Mutating a nanobody against an archaeal helix-turn-helix protein

The starting design is a nanobody (VHH) of 118 residues, modelled against a helix-turn-helix type 11 domain-containing protein from Candidatus Aenigmatarchaeota archaeon. All structures and binding outcomes here are computed, not measured.

Target sequence, possibly a single domain: MVVFSLDKTIKVLIALARERLTKKQKLILRYLRDNHENITVTSLVPVLSEKLNCSESAVWNNLRSLRKASLVSYGCLDSKGIPAKLTDFGEIVSRELEVRV

Starting binder: QVQLVESGGGLVQAGGSLRLSCAASGSTSSIVIMGWYRQAPGKERELVAAIFLGSEFTYYADSVKGRFTISRDNAKNTVYLQMNSLKPEDTAVYYCAALDRRRPRVYWGQGTQVTVSS

Here is the predicted structure of the unmutated complex.
């Protein structure tokens, strides 16, 4: 008789999603996990640019990658007033991130 | 709701090849990862290979690296597992799996038997 462990199988996929993240992507997810304020993506990008010591263009590229991976959500091209936040999947993936300071 | 249909299993001699297919239908827009698990008699189900649908990043278990290749066809919502240089240890029921980002939740196919004889 075959017994499935749904918790084990989903945990493996979540761990895989976590392992593929770059350092910058992990830092962005950790920031969003730890800062539950309603921050617009237009306000978030300069903050992350300074915190990650990279261009705003690089921050946008990382945010687009995270959105494409369904880990974060923010407004489409009309990003003003729409908060940047973790999705349900992003919350789970970010929960135990190991990021070296 | 998502339905997954596997095909391509069968009996093959060691050293042979098989190609598994998994067609996804239904509400597939929130699926973020598709992959293959396998379960041999008396063992736990293990992840064999996975592909991220957005980036097409691929993962392989160490036991199949270099022998198995996962790929997808976006036009058909279909994921393939090309299995080369098959060994008796690869004998298992192979299950297609799809991770839905909502809740998150895994959908399963009904499985396809792969038997590799000596």
């Amino acid at each position: 008789m075959v017994v499935f462990s749904l918790d084990k199988t989903i945990k493996v996929l979540i761990a895989l999603a976590r392992e593929r993240l770059t350092k910058k992507q992990k830092l962005i997810l950790r920031y969003l996990r730890d800062n539950h304020e309603n921050i617009t993506v237009t306000s978030l990008v300069p903050v992350l640019s300074e915190k990650l010591n990279c261009s705003e263009s690089a921050v946008w590229n990382n945010l687009r990658s995270l959105r494409k991976a369904s880990l974060v959500s923010y407004g489409c091209l009309d990003s003003k007033g729409i908060p940047a936040k973790l999705t349900d999947f992003g919350e789970i993936v970010s929960r135990e991130l190991e990021v070296r300071v | 709701q998502v339905q997954l249909v596997e095909s391509g299993g069968g009996l093959v001699q060691a050293g042979g090849s098989l190609r598994l297919s998994c067609a996804a239908s239904g509400s597939t827009s929130s699926i973020v990862i598709m992959g293959w698990y396998r379960q041999a008699p008396g063992k736990e189900r293990e992840l064999v290979a996975a592909i991220f649908l957005g980036s097409e990043f691929t993962y392989y278990a160490d036991s199949v690296k270099g022998r198995f290749t996962i790929s997808r066809d976006n036009a058909k919502n279909t994921v393939y597992l090309q299995m080369n240089s098959l060994k008796p240890e690869d004998t298992a029921v192979y299950y297609c799996a799809a991770l839905d980002r909502r809740r998150p939740r895994v959908y399963w196919g009904q499985g396809t038997q792969v038997t590799v004889s000596s």

Residues are numbered sequentially along each chain, not by an antibody scheme. The binder covers a largely helical, hydrophobic surface. Its framework residues Y37, L47 and W108 lie against target T9, V12 and L13, and its E44 forms a salt bridge with target K8. CDR2 meets target L16, A17 and R20, while CDR1 and CDR3 share target I10, L13, F89 and I92. Each design is compared with the current lead, the best so far, beginning with this one.

Binder L99, in CDR3, packs against target I10, L13 and F89. Would L99R be predicted to bind better or worse than the starting design? Far worse, and the model finds no reliable pose. A charged side chain is probably costly to bury among these hydrophobic neighbours.

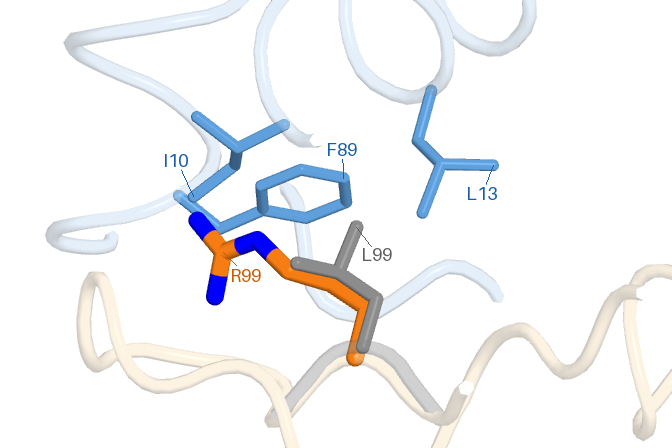
L99R laid onto the earlier pose, with the old side chain gray, the new one orange and target I10, L13 and F89 blue. Throughout, dashed lines are the polar contacts of just the one model drawn; a bond that most other predictions lack is treated as absent in the text.

Binder R101, also in CDR3, rests on target F89. Is predicted binding tighter or looser after R101G? Tighter, so this becomes the current lead. The glycine only grazes target D88, F89 and I92. Shedding a long side chain may let the loop settle more comfortably.

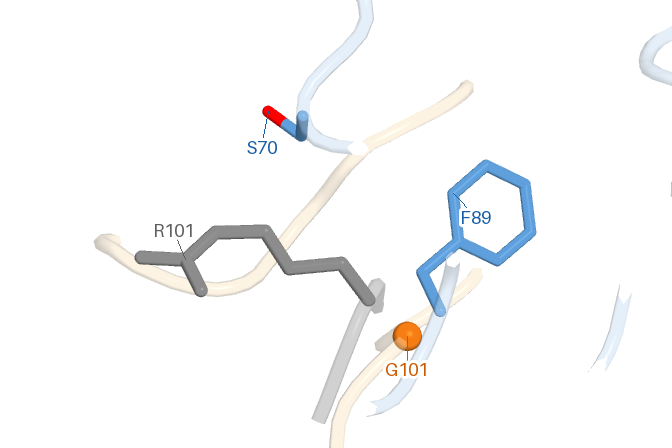
R101G with target S70 and F89.

Binder F52, in CDR2, covers target L16, A17 and R20. How does F52N compare with the current lead in predicted affinity? It falls far short, with no dependable placement on the target. A small polar amide is likely a poor substitute for a ring on this nonpolar patch.

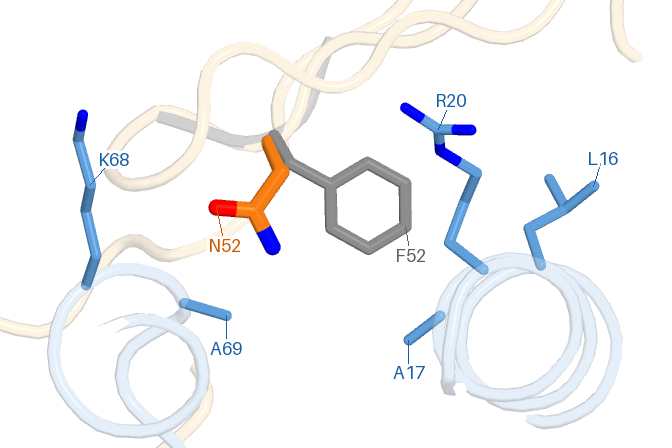
F52N with target L16, A17, R20, K68 and A69.

Binder P104, in CDR3, sits against target I10 and I92. With P104L, would the binder be expected to hold on more firmly? No, less firmly. Leucine keeps I92 but loses I10, although binder V32 gains target S70. Proline's rigid ring may help shape the loop.

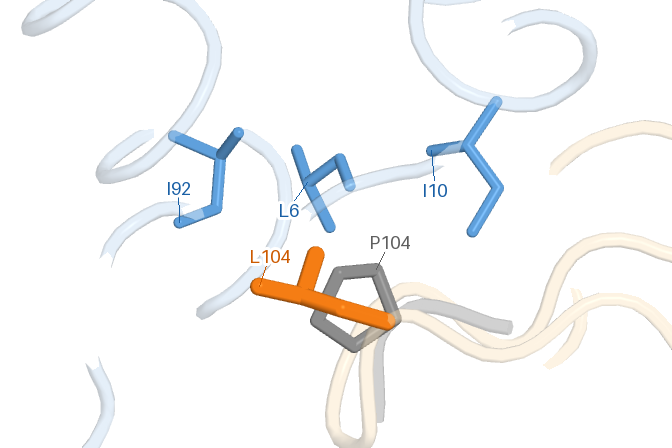
P104L with target L6, I10 and I92.

Binder V32, in CDR1, touches target F89. Would V32A bind better or worse in the prediction? Much worse, and the pose becomes uncertain. Alanine is probably too short to cover the aromatic ring as valine does.

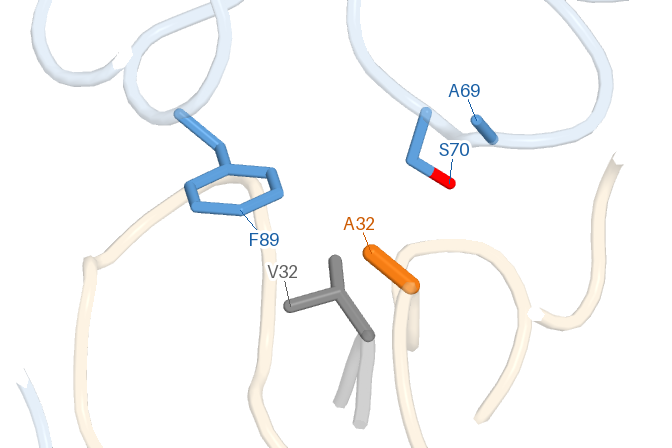
V32A with target A69, S70 and F89.

Binder Y59, in CDR2, lies on target L16, and binder P104 on target I10 and I92. Does Y59G+P104A tighten or loosen modelled binding? It loosens it. Both smaller residues barely reach their partners, and binder F52 trades target L16 and R20 for F89. Lost packing is a likely cause, though the two mutations cannot be separated.

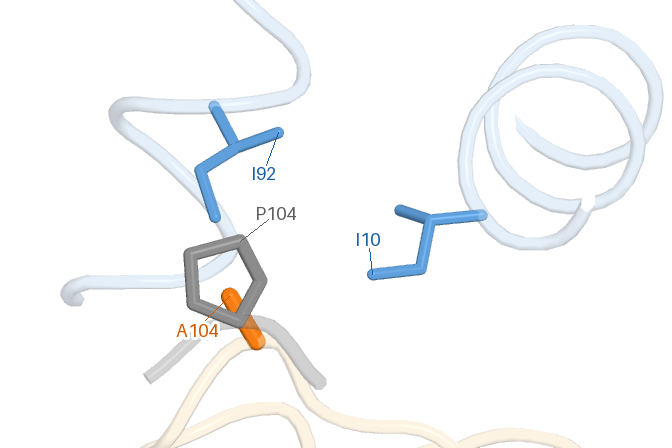
P104A with target I10 and I92.

Binder F57, in CDR2, packs against target R20, while binder G101 skims target D88, F89 and I92. Where does F57V+G101K stand in predicted affinity? Below the current lead, and without a trustworthy pose. Removing the ring beside the arginine could be responsible, as could restoring a long side chain at 101.

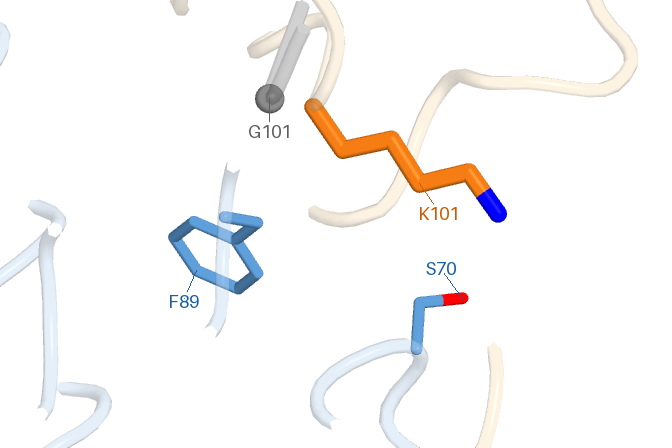
G101K with target S70 and F89.

Binder S55, in CDR2, hydrogen-bonds to target R20 in the starting design but now only brushes target R20 and K68. Would S55F give a firmer predicted grip? Yes, and it joins R101G in the current lead. The ring packs against target A17, R20, L21 and A69, apparently filling a hydrophobic recess that serine leaves open. Binder F52 gives up target R20, and binder G101 gains a backbone-to-backbone hydrogen bond with target F89.

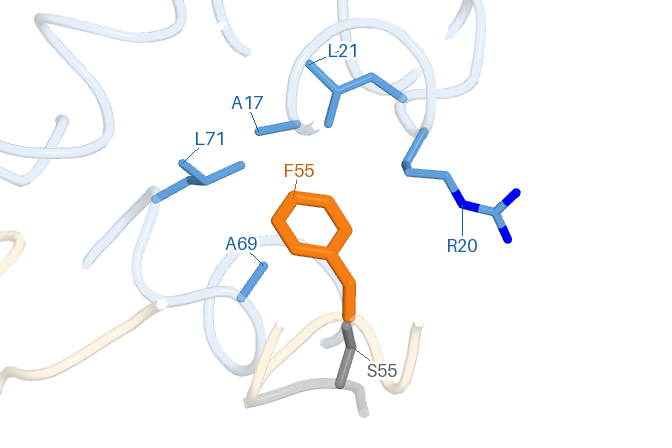
S55F with target A17, R20, L21, A69 and L71.

In CDR2, binder G54 lightly touches target K68 and A69, and binder F57 leans on target R20. Should G54K+F57Y bind better or worse, according to the model? Worse. The lysine packs against A69, and the tyrosine keeps R20. A positive charge near target K68 may be unfavorable, or the loop may need glycine's flexibility, but neither mutation is tested alone.

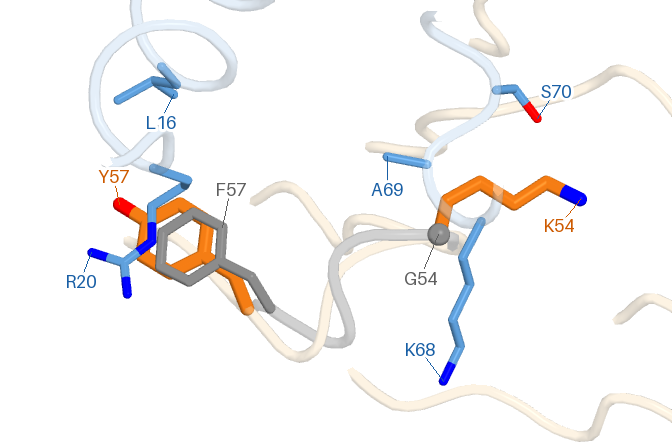
G54K+F57Y with target L16, R20, K68, A69 and S70.

Binder F52 now rests on target L16 and A17, and binder L99 on target L13 and F89. Is computed binding tighter or looser after F52Y+L99I? Looser. The tyrosine adds packing and a hydrogen bond to the backbone of target L13, but the isoleucine loses F89, the pose shifts, and binder L47 leaves target V12. Either change in shape could be disturbing the fit.

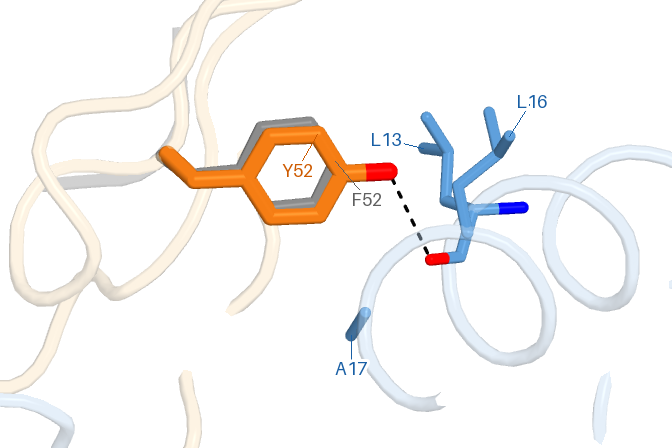
F52Y with target L13, L16 and A17.

Binder F57 contacts target R20, and binder R102, in CDR3, barely meets target D88. How does F57Y+R102N compare in expected affinity? It outperforms the current lead, and both mutations are kept. The contacts are essentially unchanged and do not explain the gain. The result does suggest that G54K was the trouble in the earlier pairing with F57Y.

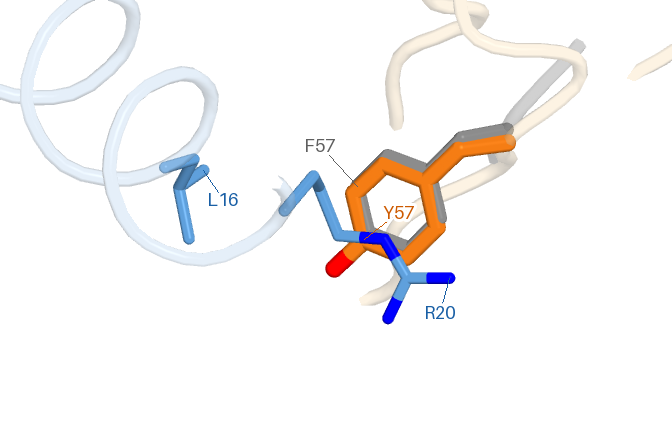
F57Y with target L16 and R20.

Binder F55 nestles among target A17, R20, L21 and A69, and binder R103, in CDR3, has a backbone hydrogen bond with target D88. Would F55W+R103K hold the modelled target more firmly? No, less firmly. Tryptophan additionally reaches target L13, L16 and L71 and makes a backbone hydrogen bond with R20, but the lysine loses the bond to D88. The pose shifts, taking binder I33 off target L13 and rearranging binder Y37 at target T9. The larger ring may pry the binder out of position, though the lysine could also contribute.

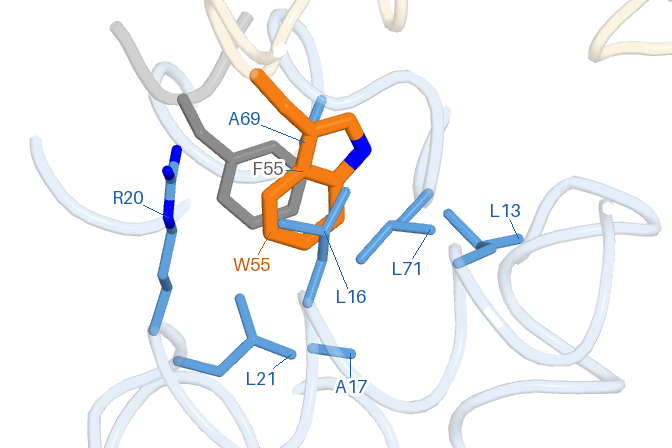
F55W with target L13, L16, A17, R20, L21, A69 and L71.

Binder F55 occupies that same recess, and binder G101 bonds to the backbone of target F89. Would F55G+G101E be predicted to bind better or worse? Far worse, with no convincing pose. Glycine presumably empties the recess, while glutamate puts bulk and negative charge near target D88. Either could account for the drop.

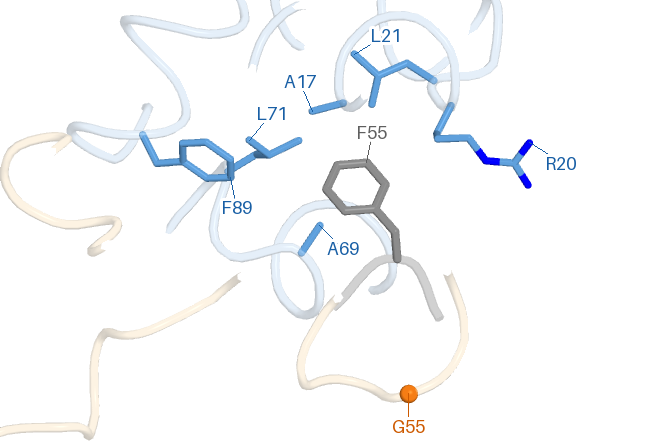
F55G laid onto the earlier pose, with target A17, R20, L21, A69, L71 and F89.

In the current lead, binder P104 lies against target D88 and I92. Does P104L tighten or loosen predicted binding in this setting? It loosens it again. Leucine keeps both partners and adds target F89, so the contacts do not explain the loss. A role for proline in shaping the loop would fit every substitution tried here.

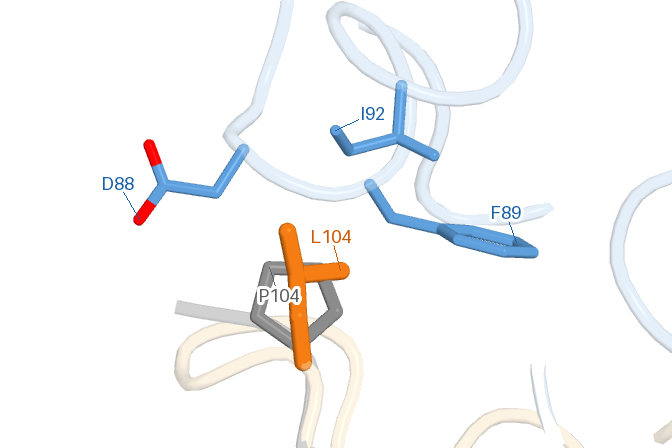
P104L with target D88, F89 and I92.

Binder G54 grazes target K68 and A69, and binder N102 grazes target D88. How does G54D+N102Y compare in computed affinity? It falls well short, and no pose is reliable. Designs with either charge at 54 have now lost ground, hinting that the loop needs glycine, although both carried a second mutation.

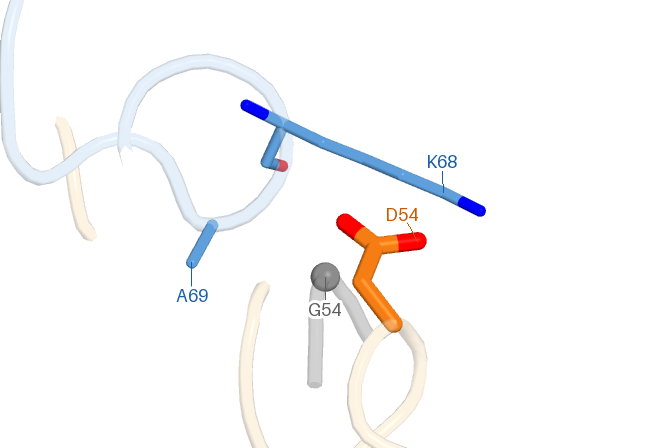
G54D with target K68 and A69.

In CDR2, binder L53 has no steady target contact, while binder E56 packs against target K68 and forms a salt bridge with it. Would L53I+E56D be expected to grip more firmly? Yes, and both enter the current lead. The isoleucine still has no steady partner, and the aspartate keeps the salt bridge. Binder F52 gains target L13 and binder F55 gains target F89, so one or both mutations may seat the loop better.

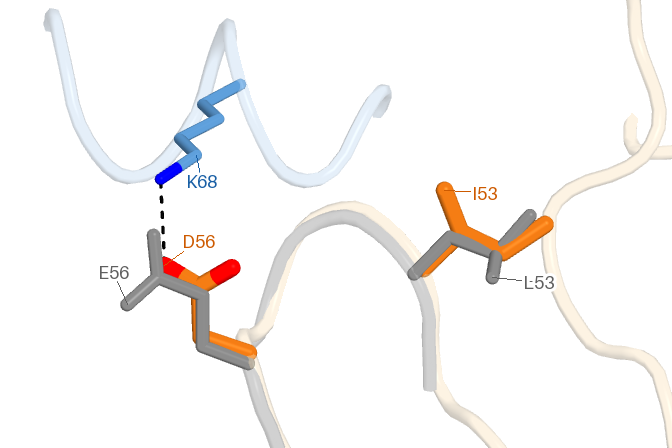
L53I+E56D with target K68.

Binder F52 now spans target L13, L16 and A17. Would F52M bind better or worse in the model? Much worse. Methionine keeps L16 and A17 but loses L13. Binder F55 also slips off target A17 and F89, and binder D56 loses its salt bridge, suggesting that the ring at 52 braces its neighbours.

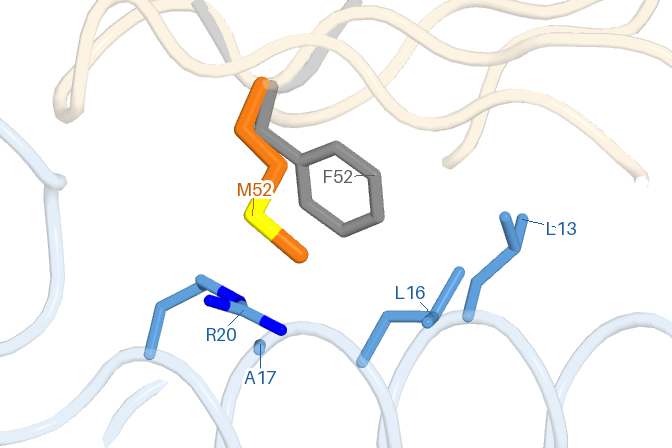
F52M with target L13, L16, A17 and R20.

Starting again from binder F52 on target L13, L16 and A17, is predicted binding tighter or looser after F52I? Far looser. Isoleucine reaches only L16, and binder F55 loses target A17, L71 and F89. Hydrophobicity alone seems insufficient here without the ring's flat shape.

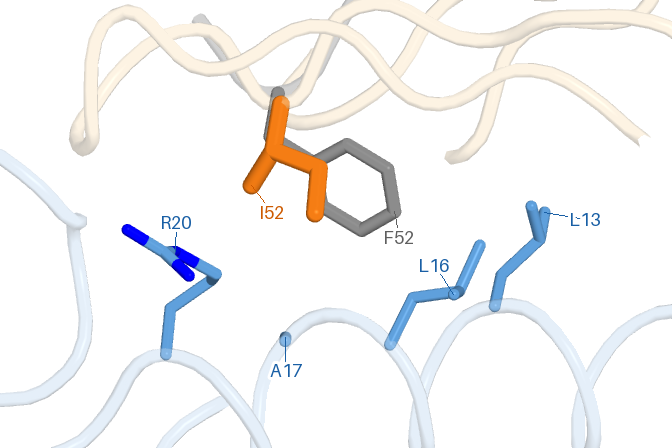
F52I with target L13, L16, A17 and R20.

The best design overall carries L53I+S55F+E56D+F57Y+R101G+R102N. It is predicted to bind far better than the starting design, with a confidently modelled interface.

Final binder: QVQLVESGGGLVQAGGSLRLSCAASGSTSSIVIMGWYRQAPGKERELVAAIFIGFDYTYYADSVKGRFTISRDNAKNTVYLQMNSLKPEDTAVYYCAALDGNRPRVYWGQGTQVTVSS

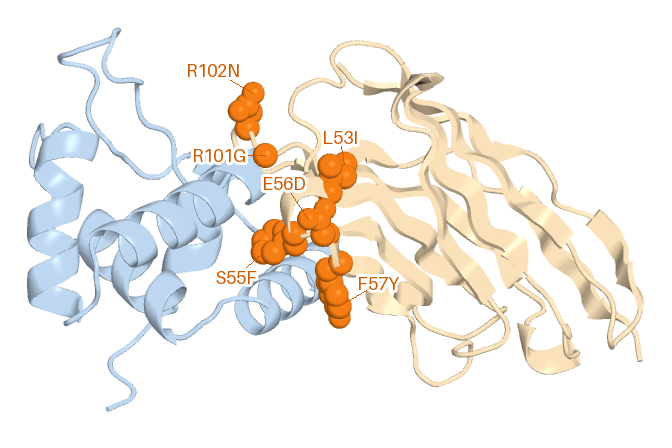
The whole final complex, with the target pale blue, the binder pale orange and side chains that differ from the start as orange spheres.

For this target, the predictions favor closely fitted hydrophobic side chains. That means phenylalanine at binder 52 over target L13, L16 and A17, and another at binder 55 among target A17, R20, A69, L71 and F89. Binder V32 and L99 cover target F89, and binder P104 meets target I92. Glycine suits binder 101, whose backbone bonds to target F89. With less direct evidence, the predictions also favor binder G54, aromatic residues at binder 57 and 59 beside target R20 and L16, and an acid at binder 56 facing target K68.

They argue against a charge at binder 99, long charged side chains at binder 101, shrinking binder V32, and replacing binder F52 or P104. Extra contacts are no guarantee of better predicted binding, especially when they come with a shifted pose.